A tryptophan on a β-strand is the most distinctive residue of this site on a cupin from Betaproteobacteria. Around it, the strands carry glutamates, an arginine, a valine and a leucine, while a nearby loop offers a phenylalanine and another leucine. The binder is a nanobody. No binding is measured here: every structure and every outcome is a prediction.

Target sequence: MTTQGFVASHAKDARFERGLRSFFEYRDLGIHEATQGRVAAHVIRAAGGAAFLSQPHLHRTAFQLVYVLKGWIEFEYEGQGVVRLEAGSCVYQPPGIRHQELGHSDNVELFEVVLPGDFKTEEVSSVNP

Starting nanobody: QVQLQESGGGLVQAGGSLRLSCKASGILLSDYLTTWYRQAPGKERELVALILTDGTTNTVDSVKGRFTISRDNVQNTVYLEMNNLKPEDTAVYYCNAKALGEPESYWGQGTQVTVSS

Residues are numbered sequentially along each chain, not by an antibody scheme. At the start, the binder's CDR2 and nearby framework cover target F52, L53, W72 and L102, and binder D54 forms a salt bridge with target R84. CDR3 lies along target V82, with binder K98 pairing with target E76. Each candidate makes swaps in the running best, initially this starting design, and is compared with it.

## Candidate 1: L50A+P103I

With L50A+P103I, the modelled interface deteriorates sharply. Binder L50, in CDR2, rests against target L53 and L102, while P103, in CDR3, only grazes target G79 and G81. The candidate has no reliable bound structure. Alanine may leave the hydrophobic patch underfilled, but either swap could be responsible.

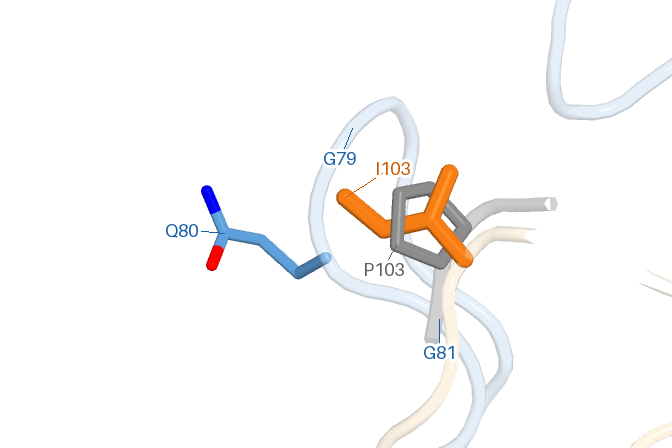
P103I near target G79, Q80 and G81, with the old side chain gray, the new one orange and target residues blue. These views use one predicted model apiece and draw its polar contacts as dashes; only those that persist from model to model count as bonds in the text.

## Candidate 2: L50I+L100V

L50I+L100V leaves predicted binding essentially unchanged. Binder I50 still meets target L53 and L102, and V100, in CDR3, still meets target V82, although binder L52 loses touch with target E74. Both positions seem to tolerate a similar aliphatic side chain. Neither swap is kept.

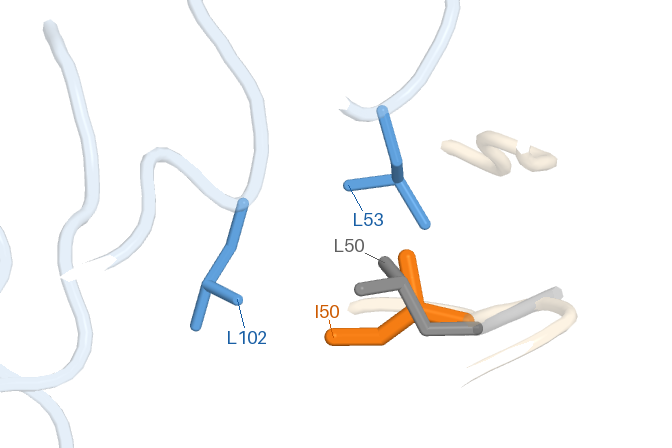
L50I beside target L53 and L102.

## Candidate 3: E102D

After E102D, the modelled interface is about as good as before. Binder E102, in CDR3, only brushes target Q80 and G81, and the shorter aspartate brushes just G81. Keeping the charge at so peripheral a position plausibly changes little, and the starting design stays.

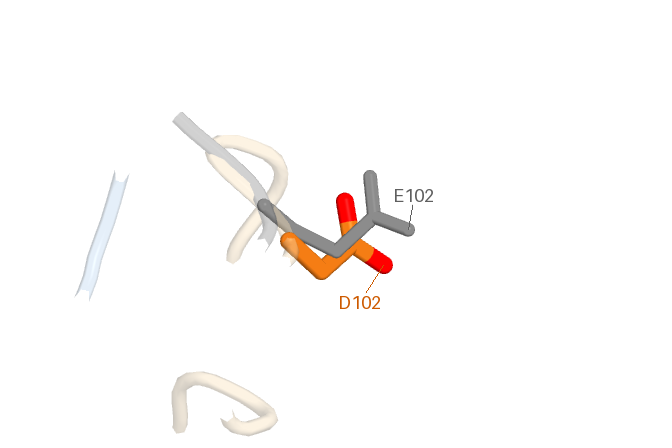
E102D, with no target residue close enough to be drawn.

## Candidate 4: L33I+E102V

Predicted binding is greatly improved by L33I+E102V. In CDR1, binder L33 has only glancing contact with target V82 and L102, whereas I33 settles against V82. Binder V102 remains as far out on the fringe of target Q80 and G81 as the glutamate was.

The β-branched isoleucine may fit better, and shedding a negative charge may help against a face bearing E74 and E76. Their shares cannot be separated, and both swaps enter the running best.

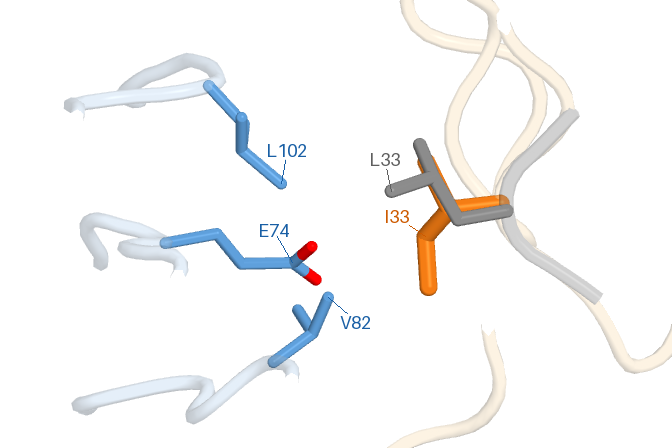
L33I with target E74, V82 and L102.

## Candidate 5: L52V

L52V alone greatly reduces predicted binding. Binder L52, in CDR2, lies against target W72 and E74, but valine reaches only E74. The broad indole ring is a good partner for a hydrocarbon side chain, and losing that contact probably explains the drop. The leucine stays.

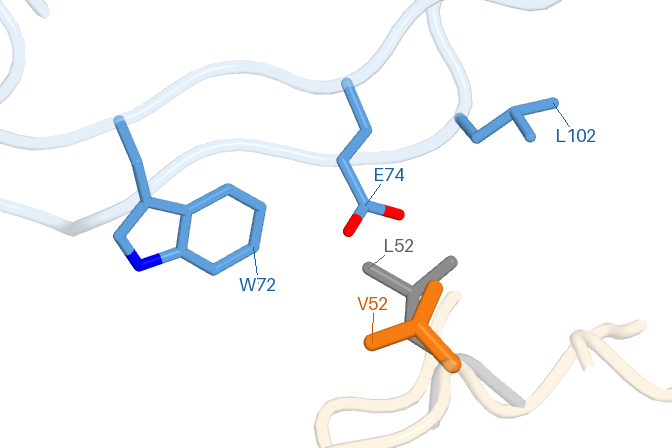
L52V with target W72, E74 and L102.

## Candidate 6: L50R+K98T

The swaps L50R+K98T make the modelled interface much worse, and no dependable pose emerges. Arginine brings a long, charged side chain to the spot facing target L53 and L102. Threonine is much shorter than binder K98, which reaches target E76 and V82. Either change could be harmful, and both are dropped.

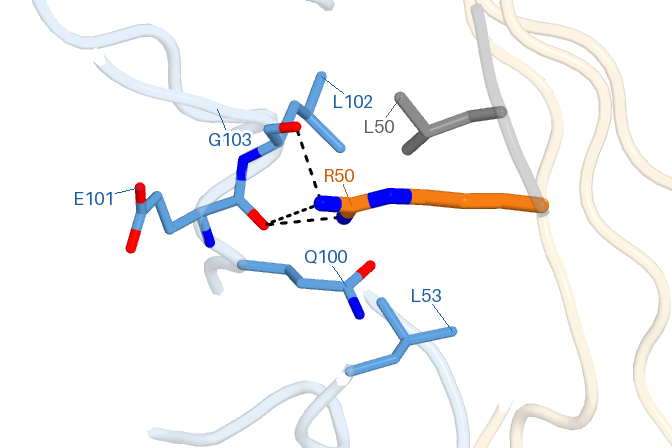
L50R among target L53, Q100, E101, L102 and G103.

## Candidate 7: N58Y

With N58Y, predicted binding falls steeply. Binder N58, in CDR2, sits against target L53 and hydrogen-bonds to the backbone of target L102. The tyrosine variant cannot be placed with confidence. A large ring probably cannot reproduce the close approach of a small amide to the backbone, so asparagine remains.

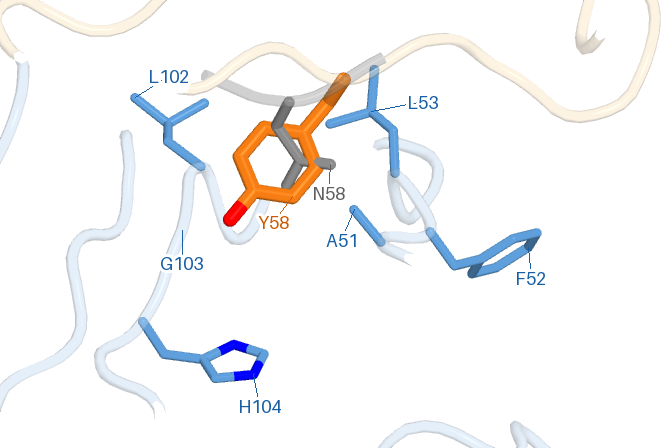
N58Y amid target A51, F52, L53, L102, G103 and H104.

## Candidate 8: L50V+P103A

L50V+P103A improves the modelled interface. Binder V50 keeps target L53 but gives up L102. Binder P103, which in the running best touches target G79 and Q80, becomes an alanine touching only G79. Elsewhere, framework E44 gains contact with target S125, and binder N58 with target F52.

Both swapped residues touch less than before, so their own contacts do not explain the gain; smaller side chains may let the nanobody settle differently. The pair is carried forward.

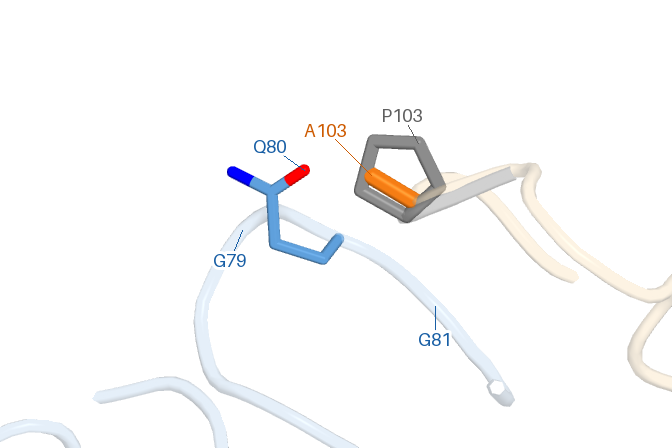
P103A near target G79, Q80 and G81.

## Candidate 9: N58L+V102P

Predicted binding is strongly reduced with N58L+V102P. Binder L58 touches target A51 and L53, but loses F52 and the hydrogen bond to the L102 backbone. Binder P102 still only skims target Q80 and G81, while binder A103 leaves target G79. Leucine is close to asparagine in size but has no polar group, making the lost bond a likely cause, though proline may also distort CDR3. The running best stands.

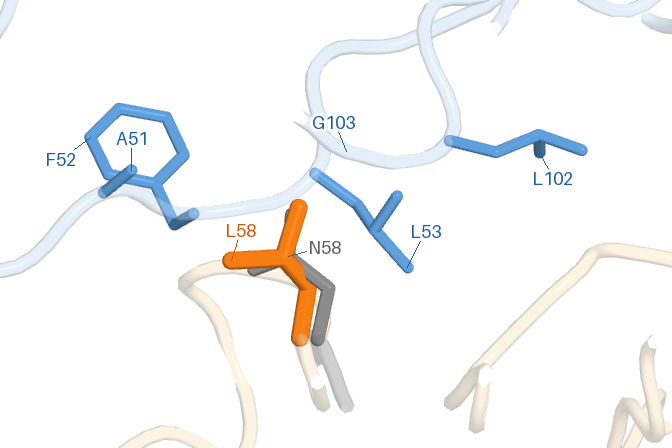
N58L with target A51, F52, L53, L102 and G103.

## Candidate 10: L52F+T59S

L52F+T59S causes a large deterioration in the modelled interface. The new phenylalanine touches target E74, L102 and G103 but leaves W72. Binder S59 retains the threonine's backbone hydrogen bond with target L53.

Around them, binder D54 loses its salt bridge with target R84, and binder T56 loses target W72. Binder K64 shifts from target A50 to F52, and binder A103 gains target Q80. The ring may be displacing CDR2, though it is not tested alone. Neither swap survives.

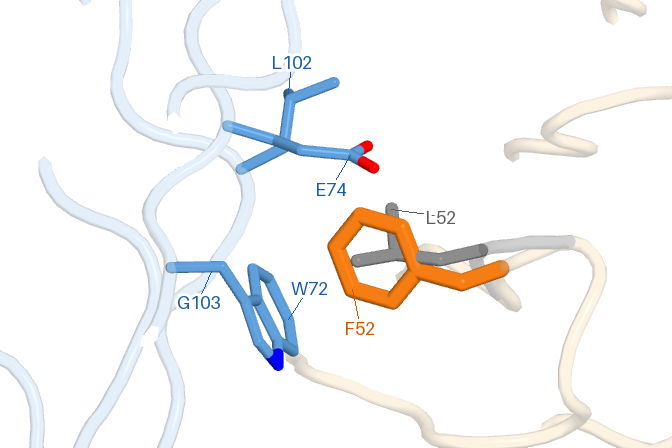
L52F with target W72, E74, L102 and G103.

## Candidate 11: L52F+A99S

For L52F+A99S, predicted binding is again much reduced. Binder A99, in CDR3, has only slight contact with target V82, and the candidate yields no trustworthy complex. The recurring phenylalanine, replacing the leucine against target W72 and E74, is the likelier culprit, but serine is not cleared. Both are discarded.

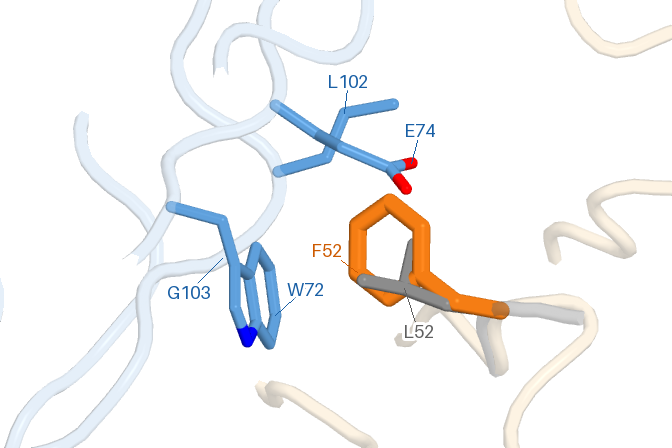
L52F laid onto the earlier design's pose, with target W72, E74, L102 and G103.

## Candidate 12: I33M+N58T

The modelled interface deteriorates badly under I33M+N58T, leaving the binding pose uncertain. Methionine replaces the compact binder I33 against target V82 with a flexible chain. Threonine is polar, but may be too short to make the bond from binder position 58 to the target L102 backbone. The running best is retained.

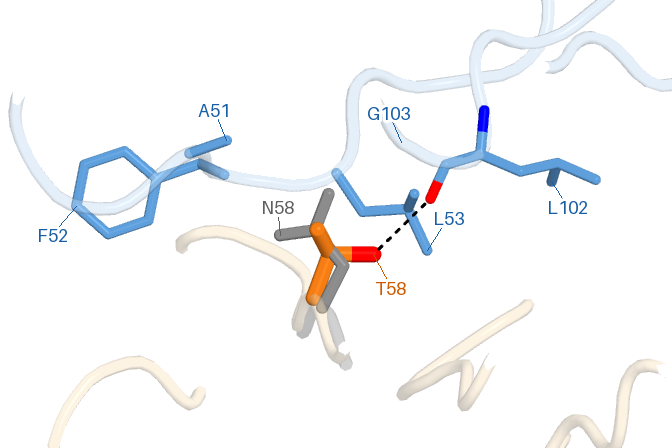
N58T with target A51, F52, L53, L102 and G103.

## Candidate 13: D54W+N58V

D54W+N58V lowers predicted binding by a wide margin. No convincing pose is found, but the chemistry suggests reasons. Tryptophan cannot form the salt bridge that binder D54, in CDR2, makes with target R84, and valine's side chain cannot hydrogen-bond to the target L102 backbone. Both swaps are set aside.

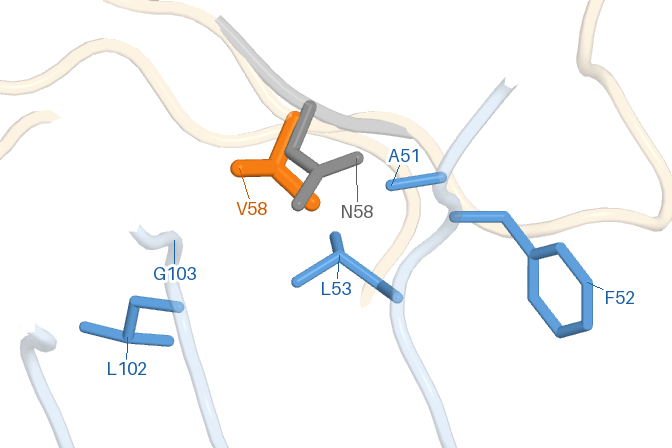
N58V laid onto the earlier design's pose, with target A51, F52, L53, L102 and G103.

## Candidate 14: L52K+N58L

With L52K+N58L, the modelled interface is far poorer, and the nanobody has no well-defined placement. Lysine at binder position 52 might in principle pair with target E74, but it replaces a good hydrophobic partner for W72. Leucine again removes the amide at position 58, so the lysine's own effect is unknown. Nothing is carried forward.

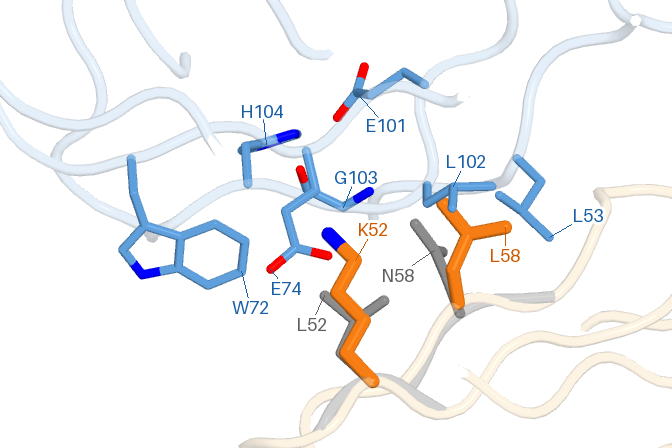
L52K+N58L laid onto the earlier design's pose, with target L53, W72, E74 and L102 among the neighbours.

## Candidate 15: V50E+T56M

Predicted binding drops heavily after V50E+T56M, again without a reliable pose. Glutamate puts a charge where binder V50 meets target L53, which is probably costly. Methionine lengthens the CDR2 side chain that rests on target W72 and might crowd it. The running best keeps V50 and T56.

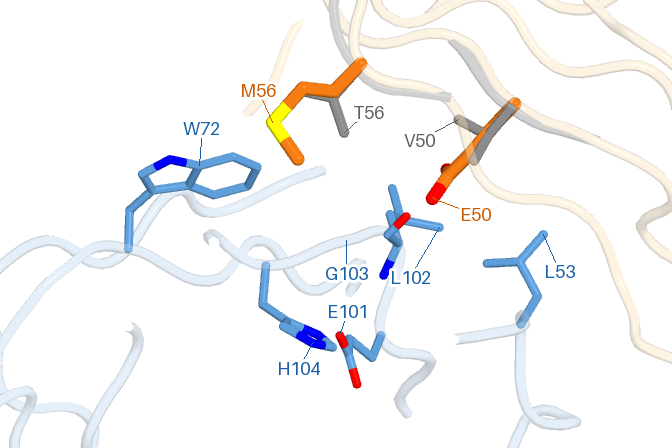
V50E+T56M laid onto the earlier design's pose, with target L53, W72, E101 and L102 among the neighbours.

## Candidate 16: L100Y

L100Y improves predicted binding. Binder L100 touches only target V82, whereas tyrosine lies against E74, V82 and R84 and hydrogen-bonds to E74. Next door, binder A99 gains a backbone hydrogen bond with target V82.

This single swap earns the credit. Tyrosine seems to suit the mixed surface, with a ring to cover the valine and the hydrocarbon stems of the charged residues, and a hydroxyl for the glutamate. Y100 joins the running best.

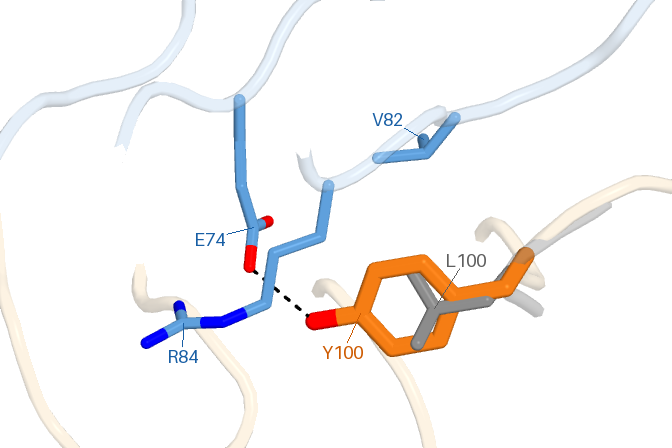
L100Y with target E74, V82 and R84.

## Candidate 17: I33L+L52F

I33L+L52F makes the modelled interface deteriorate severely. The restored binder L33 touches target V82 and L102, and the phenylalanine reaches target W72, E74, L102 and G103. Yet binder D54 loses its salt bridge with target R84, binder T56 leaves target W72, and binder T59 loses its backbone bond with target L53.

Keeping W72 contact at position 52 is evidently not enough. As in candidate 10, the ring may gain contacts at the expense of the rest of CDR2. Both swaps are dropped.

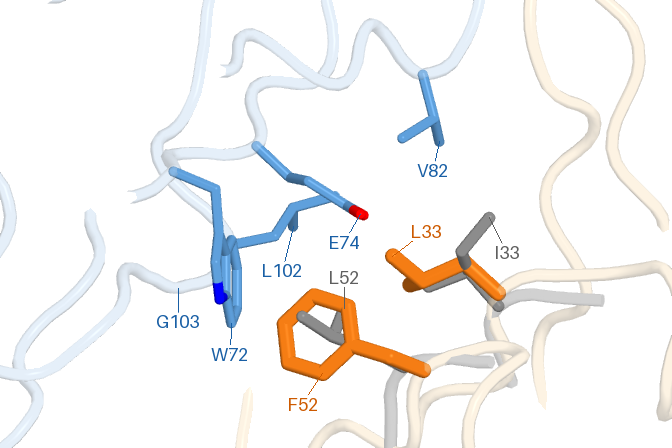
I33L+L52F with target W72, E74, V82, L102 and G103.

## Candidate 18: K98I

Predicted binding is reduced by K98I. Isoleucine still touches target E76 and V82 but cannot form the lysine's salt bridge with E76. Binder I33 and V50 gain target L102, and binder L47 gains a backbone hydrogen bond to target Q55. Meanwhile, binder L52, D54 and T56 lose target E74, R84 and W72, respectively. The charge pair may help hold the whole nanobody in register, and K98 stays.

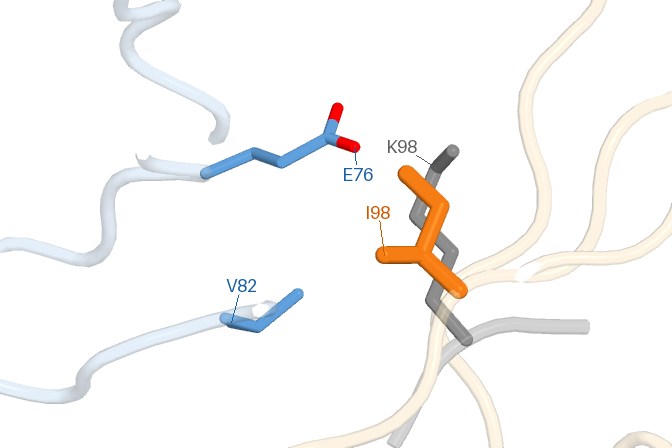
K98I with target E76 and V82.

## What this target wants

The best design overall is candidate 16, carrying L33I+L50V+L100Y+E102V+P103A. Its interface is confidently modelled, and its predicted binding is greatly improved over the start.

Final nanobody: QVQLQESGGGLVQAGGSLRLSCKASGILLSDYITTWYRQAPGKERELVAVILTDGTTNTVDSVKGRFTISRDNVQNTVYLEMNNLKPEDTAVYYCNAKAYGVAESYWGQGTQVTVSS

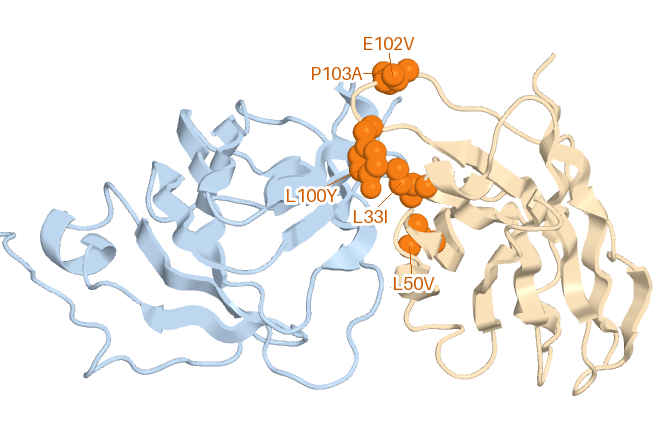
The final complex, with the target pale blue, the binder pale orange and the side chains that differ from the start as orange spheres.

In CDR2, the predictions favor leucine at binder position 52, against target W72 and E74, and asparagine at 58, bonded to the target L102 backbone. Position 50 suits a medium aliphatic side chain against target L53, which binder L47, T59 and V60 also engage. Binder D54 opposite target R84 and T56 against target W72 look worth keeping, although neither is changed alone.

Along target V82, the predictions favor lysine at binder position 98 to pair with target E76, and tyrosine at 100 to span target E74, V82 and R84, flanked by backbone bonds from binder A99 and G101. Binder I33, V102 and A103 belong to favored pairs of swaps, so their individual value is less certain.

The predictions argue against shortening L52, replacing N58 or removing the charge of K98. On the evidence of paired swaps, they also disfavor phenylalanine at 52 and alanine or a charged residue at 50. Extra local contact is a poor trade in these models when the surrounding salt bridges and backbone bonds are lost.